The target is TsaB, the tRNA (adenosine(37)-N6)-threonylcarbamoyltransferase complex dimerization subunit type 1.

Target sequence: MIILLDTSTSTCFLTIVNGENRQDFEWEAGRTLARNLLKFLEEKTGDLHLISGIGVMKGPGSFTGLRIGLTVVNTLADSLNIPIVGAMGDNWRDLALGKLRSGENEKIVMPEYGAAANITAPRK

Starting minibinder sequence: QKRSKLTRKLKRRIRELAGYYYLLMVKEAGEKISEEDEEILEALLYADDDEEPAALIFEAFMRAVRAEQQ

In silico complex, binder last:
């Protein structure tokens, strides 16, 4: 079972992939994301131990949402000893799936907040 | 029941590591832990109140974070 997670906005998007079957869930988590994300993953997967790979949308997006989502999935990948990959853009789900199916494991995915967030962009 | 035990062990490990991964992301952005970040970390640590009291773990973690940011 592969999961694909996007927490870059106040709405959490989860895709569960089982072979050829895909299920999409959305959850308007808002300020409750941090407290409930792991529970949400458990409820939709049925058992966190069934997860064999993780794809995550790493940005750009909400600093808070990205940090929460990436914290949970980086920890989950470490704890389960499973591959994790990051992707970006309109087709990020298919990109992440392709990476996982090719055997990629990034081990830790870091957020992409956007150039302005890193404070050095206006000055070269 | 067996699934419940494994899930509880996994959730405990997640709580033990969540602070590390969160702090790494804040440090990579060149930032310090804000009050909002503290609220988020507390929420992550209390994600399943039925498992363990997390207050002592949270206090110890935040003490270390504040010391590191001096």
């Amino acid at each position: 079972m592969i999961i694909l997670l996007d927490t870059s906005t106040s709405t959490c998007f989860l895709t569960i992939v089982n072979g050829e079957n895909r299920q999409d869930f959305e959850w308007e988590a808002g300020r409750t994301l941090a407290r409930n994300l792991l529970k949400f993953l458990e409820e939709k997967t049925g058992d966190l131990h069934l997860i064999s790979g993780i794809g995550v949308m790493k940005g750009p997006g909400s600093f808070t949402g990205l940090r929460i989502g990436l914290t949970v999935v980086n920890t989950l990948a470490d704890s389960l000893n499973i591959p994790i990959v990051g992707a970006m853009g309109d087709n990020w789900r298919d990109l992440a799936l392709g990476k996982l199916r090719s055997g990629e494991n990034e081990k830790i995915v870091m957020p992409e907040y956007g150039a302005a967030a890193n404070i050095t962009a206006p000055r070269k | 029941q067996k699934r419940s035990k494994l899930t509880r062990k996994l959730k405990r490990r997640i709580r033990e590591l969540a602070g590390y991964y969160y702090l790494l992301m804040v440090k990579e952005a060149g930032e310090k832990i804000s009050e909002e970040d503290e609220e988020i970390l507390e929420a992550l640590l209390y994600a399943d109140d039925d498992e363990e009291p997390a207050a002592l773990i949270f206090e110890a973690f935040m003490r270390a974070v504040r010391a590191e940011q001096q």

The structures, and the binding outcomes judged from them, are computed rather than measured.

The first design carries the binder substitutions R13L/A18R and scores far below the starting sequence. In the binder's first helix, R13 originally forms a salt bridge with target D78 and a hydrogen bond to target S79, while A18 just grazes target T71 and T75. Leucine cannot make those polar bonds, and arginine may be too large for position 18. The variant has no reliable placement on the target, so either change could be responsible.

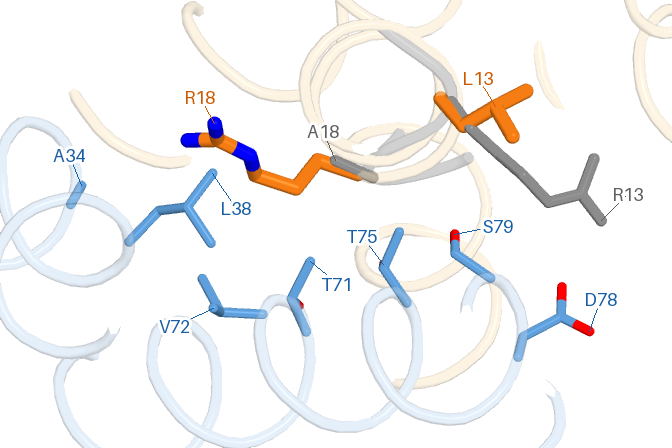
R13L/A18R near target T71, T75, D78 and S79, with old side chains gray, new ones orange and target residues blue. Here and below, any dashes link polar atoms that lie close in one sampled model; the description keeps to bonds found in a majority of the models.

With L6K/I14F, predicted binding is stronger than that of the starting sequence. Binder K6 rests against target H49, which leucine hardly reached. Further along the first helix, F14 keeps the contacts with target L38 and T75 and trades L76 for V72. The larger ring may fill this mostly nonpolar patch better, although this comparison cannot separate the two substitutions. Both are carried forward in the best design so far.

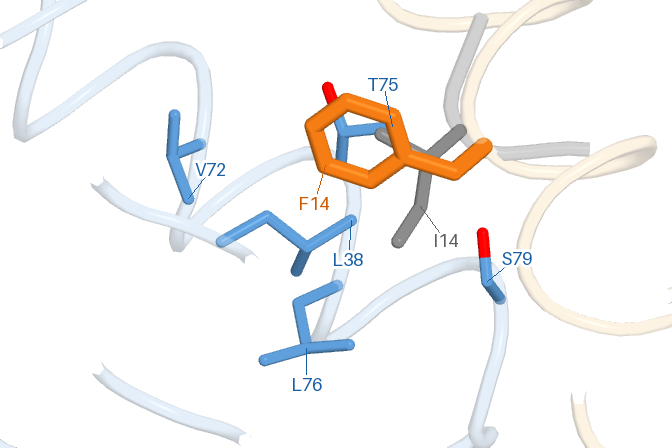
I14F among target L38, V72, T75 and L76.

L44W, in the binder's second helix, is predicted to impair binding. Leucine touches target A34; tryptophan keeps that contact, hydrogen-bonds to the A34 backbone and reaches target I68, T71 and V72. Meanwhile, binder I40 takes over from binder A43 against target A34. The added contacts do not explain the decline, and L44 stays.

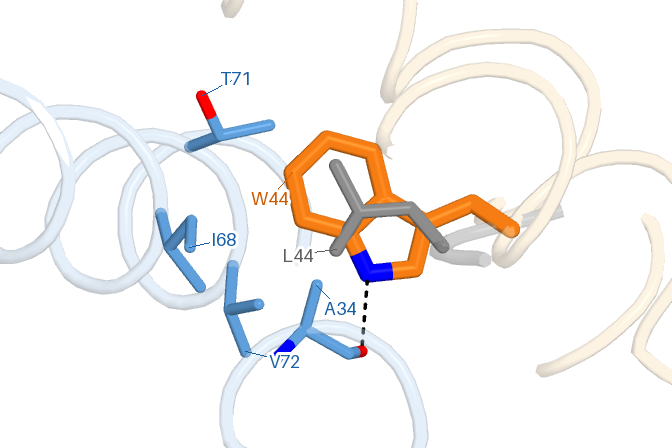
L44W beside target A34, I68, T71 and V72.

Computed binding goes down sharply with L17S/A18D, and no dependable complex emerges. In the best design so far, binder L17 lies against target D78, and binder A18 sits close to target T71 and T75. Removing a hydrophobic side chain could loosen the first helix's fit, as could pushing a charge into a confined space.

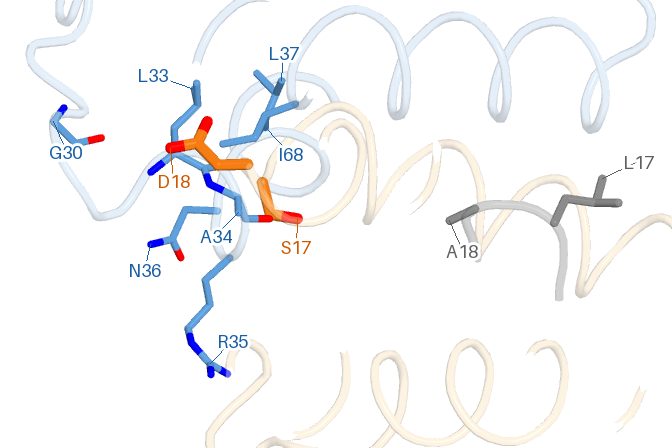
L17S/A18D laid onto the earlier design's pose, with target L33, A34, R35 and I68.

K6Q leaves predicted binding about the same. Glutamine only brushes target H49, where lysine made fuller contact, which suggests that this contact contributes little. The binder keeps K6.

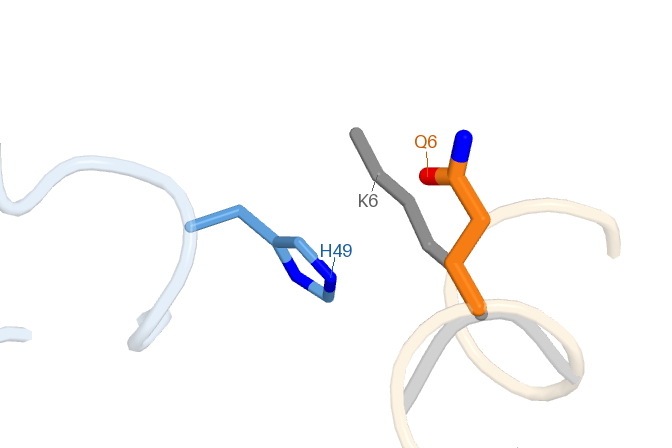
K6Q next to target H49.

The substitution D37L is expected to hurt binding greatly. From the binder's second helix, D37 forms a salt bridge with target R67. Leucine is similar in size but uncharged, and the variant cannot be placed with confidence. Since nothing else is substituted, the lost charge pair is a likely cause.

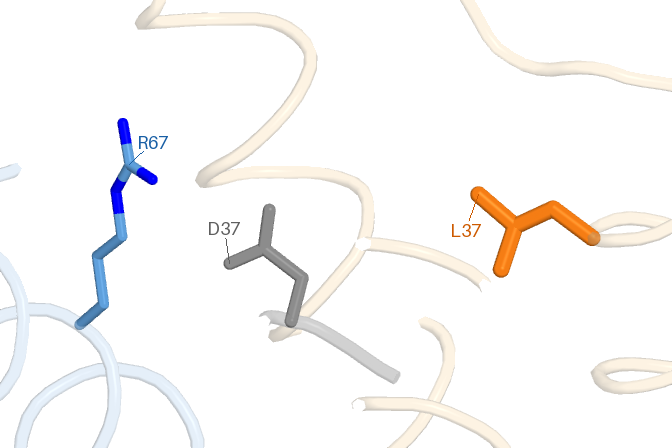
D37L laid onto the earlier design's pose, beside target R67.

V26Q/D37Y scores far below the best design so far, and its position on the target is uncertain. Binder V26, in the first helix, makes only glancing contact with target R67, the salt-bridge partner of binder D37. Tyrosine removes the negative charge just as leucine did, which could be enough to explain the result, though V26Q may contribute.

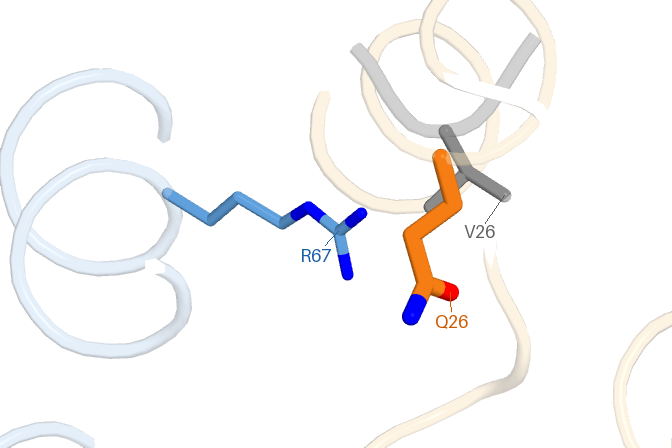
V26Q near target R67.

With A43D, computed binding is essentially unchanged. This second-helix position still touches target A34 and R35, and aspartate adds a salt bridge to R35. Elsewhere, binder L24 loses contact with target M110. A new charge pair need not bring a net gain, perhaps because both partners must shed water to form it. A43 is retained.

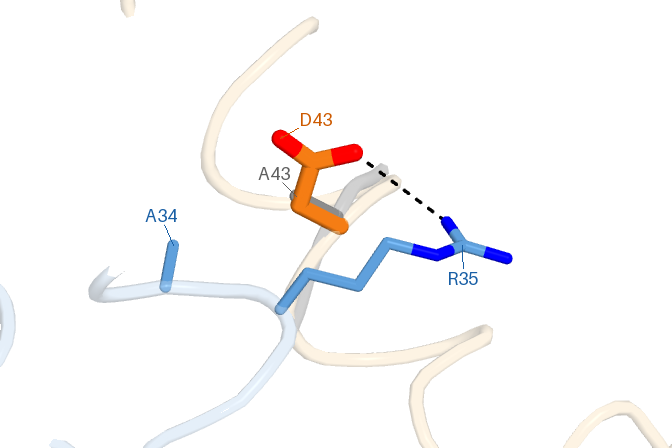
A43D beside target A34 and R35.

Predicted binding is much weaker for L10P/A29L, which alters opposite ends of the first helix. Binder L10 nestles among target L48, H49, S79 and L80, whereas proline holds no lasting contact. Binder L29 actually touches more than alanine did, reaching target M110, P111 and Y113. Proline is the likelier culprit, since it both vacates a largely hydrophobic site and tends to disrupt helices, but the two effects are not isolated.

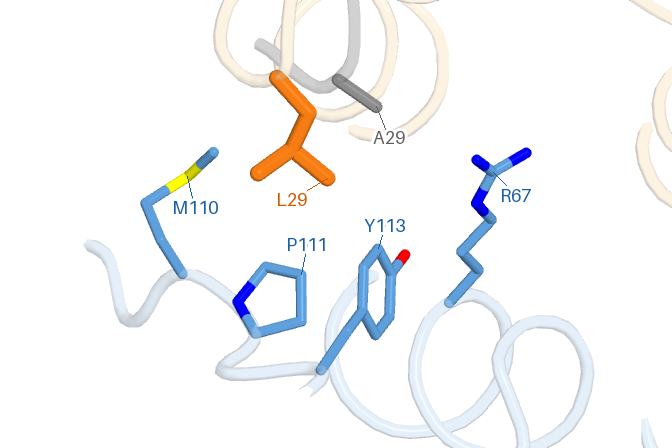
A29L with target R67, M110, P111 and Y113.

A18P is predicted to impair binding severely. Proline sits more firmly against target T75 than alanine does, but binder K11 loses its salt bridge to target E42, and binder L10 and L24 lose target S79 and I108, respectively. Proline lacks the backbone amide hydrogen that a helix uses for bonding, so these scattered losses may reflect a distorted first helix.

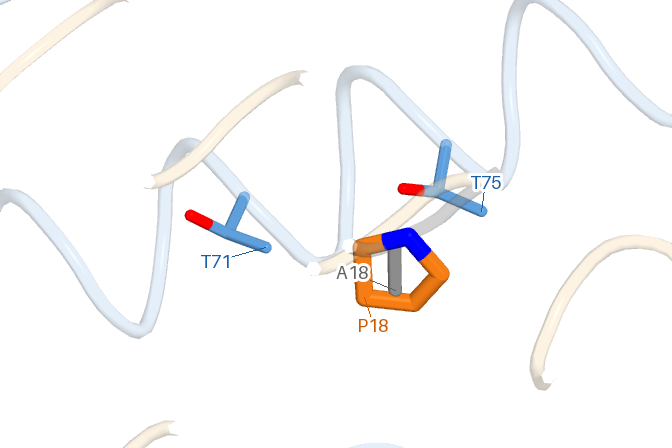
A18P facing target T71 and T75.

For A18Q/V26Q, computed binding goes down steeply, with no trustworthy arrangement of the two chains. Both original side chains touch the target only lightly, A18 at target T71 and T75, and V26 at target R67. Every replacement of A18 so far has accompanied a large decline, so its light contact may signal a tight space. An effect of V26Q cannot be excluded.

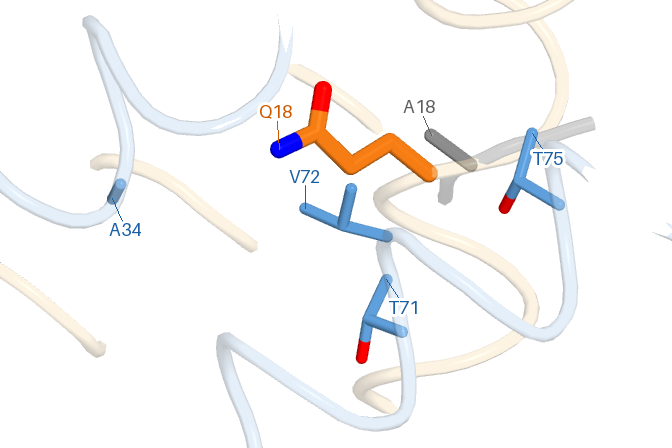
A18Q among target A34, T71, V72 and T75.

The design with K6Q/F14N scores far below the best design so far. Binder Q6 still meets target H49, but N14 keeps only target T75, giving up L38 and V72. Because K6Q alone made little difference, the loss points to position 14, where a small polar amide seems a poor partner for nonpolar side chains.

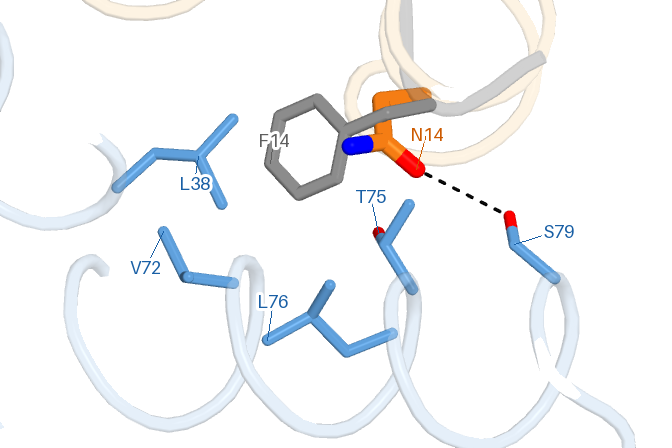
F14N with target L38, V72, T75 and L76.

K6Q/Y22T makes predicted binding much weaker and leaves the binding geometry unresolved. Binder Y22, in the first helix, lies against target R67 and T71. Threonine is shorter, lacks the flat ring that can cover an arginine side chain, and is less suited to helices. With K6Q tolerated on its own, Y22T is the probable cause.

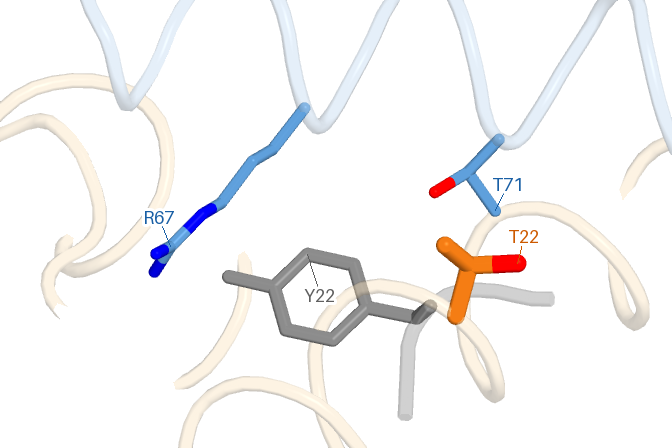
Y22T laid onto the earlier design's pose, near target R67 and T71.

F14T/A43D is expected to hurt binding substantially. Binder D43 again pairs with target R35, as it did when tested alone to little effect. Binder T14 touches target L38 and T75 but no longer reaches V72. Like asparagine, threonine probably offers too little hydrophobic bulk for this site.

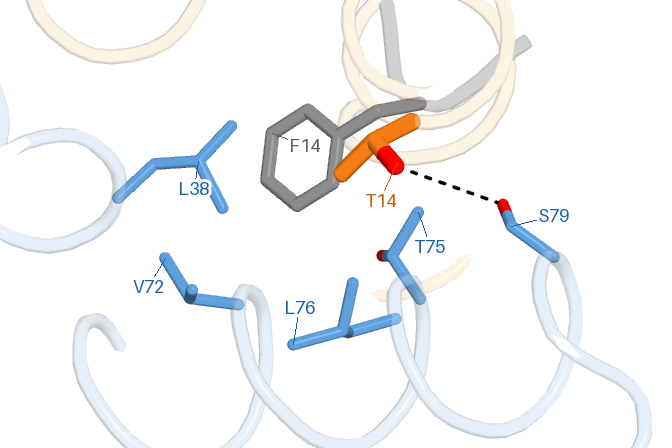
F14T facing target L38, V72, T75 and L76.

F14M/E28G scores about level with the best design so far. Binder M14 contacts target L38, T75 and L76, while glycine, late in the first helix, gives up most of the contact that E28 made with target M110. A long, flexible hydrophobic chain can apparently stand in for the ring in this combination, even without touching target V72. Neither substitution is carried forward.

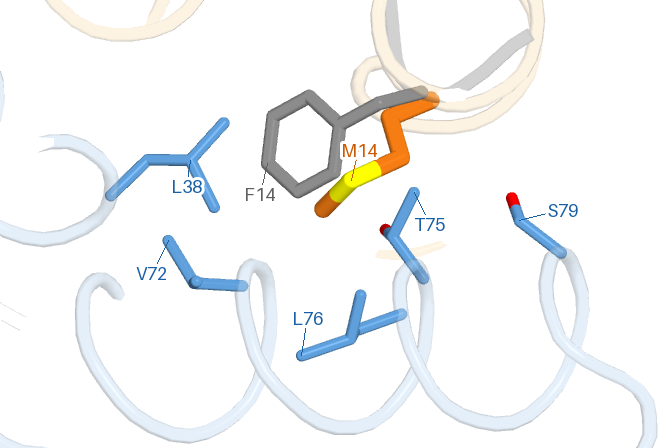
F14M among target L38, V72, T75 and L76.

K11F is predicted to improve binding. In the first helix, lysine formed a salt bridge with target E42; phenylalanine instead lies against target L38, E42 and L48. Binder R3 now supplies a salt bridge to target E42, and binder Y46 gains contact with target R35. The ring plausibly extends the hydrophobic face formed by binder L10 and F14 while the target's charge still finds a partner. K11F joins the best design so far.

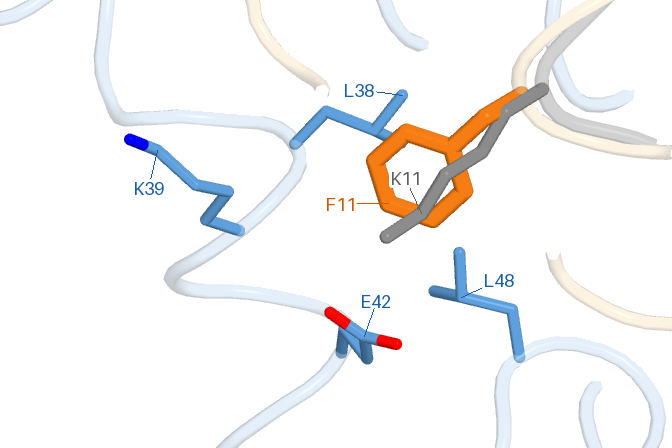
K11F beside target L38, K39, E42 and L48.

On this new background, F14I/E28A sends computed binding far down. Binder I14 keeps target L38 and T75 but loses V72, and binder A28 scarcely reaches target M110. In the second helix, binder L44 and Y46 lose target T71 and R35, respectively. The earlier tolerance of glycine at position 28 casts suspicion on F14I.

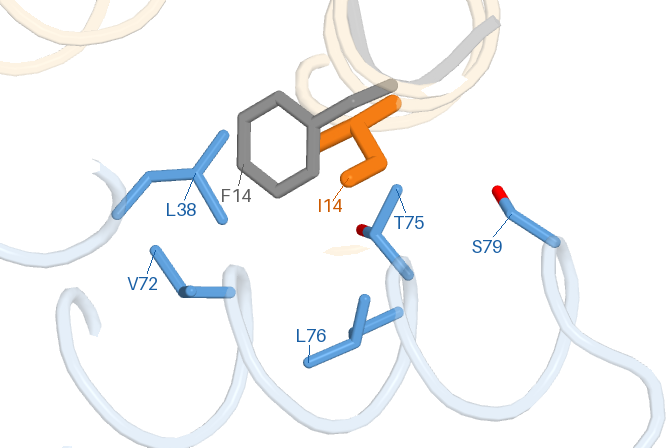
F14I with target L38, V72, T75 and L76.

F14I alone also scores far below the best design so far, so the decline does not require E28A. Isoleucine touches target L76 in place of V72. The same second-helix contacts disappear, along with a salt bridge from binder D49 to target K39. Hydrophobicity alone seems insufficient: isoleucine branches close to the backbone and has less reach than phenylalanine or methionine. F14 stays.

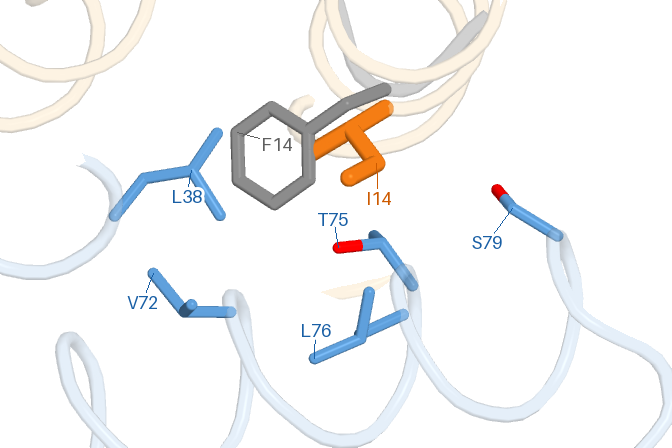
F14I as a single substitution, near target L38, V72, T75 and L76.

The best design overall carries L6K/K11F/I14F. It scores far above the starting design, and its interface is predicted with confidence.

Final sequence: QKRSKKTRKLFRRFRELAGYYYLLMVKEAGEKISEEDEEILEALLYADDDEEPAALIFEAFMRAVRAEQQ

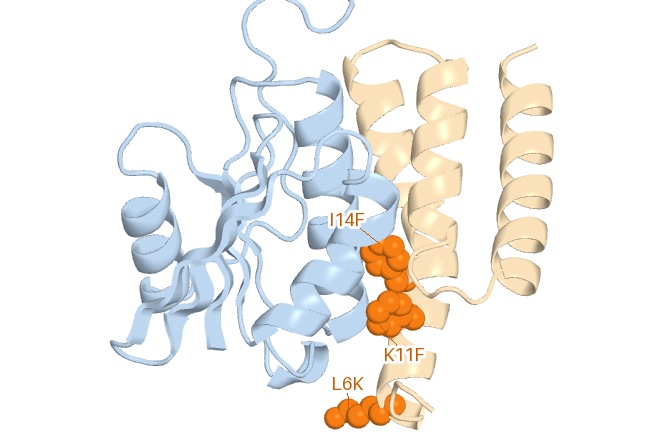
The whole final complex, with the target pale blue, the binder pale orange and the L6K/K11F/I14F side chains as orange spheres.

Against this target, the predictions favor a first helix with a broad hydrophobic face. Binder L10 sits by target L48 and L80, binder F11 spans target L38 and L48, and binder F14 covers target L38, V72 and T75. Position 14 appears to need a long nonpolar side chain: phenylalanine serves, and methionine may, whereas isoleucine, threonine and asparagine fare poorly. Alanine is the safest choice at binder position 18.

Around target R67, the predictions favor an aromatic residue at binder position 22 and a negative charge at position 37. Binder R13 and Y21 engage target D78, and binder M25 lies against target L70, M110 and P111; these are reasonable to preserve, although none is tested alone. Binder positions 6, 28 and 43 appear more permissive.

The computed outcomes argue against proline within the first helix, larger or charged residues at position 18, tryptophan at position 44 and loss of the acid at position 37. An added hydrogen bond or salt bridge does not by itself mean stronger predicted binding.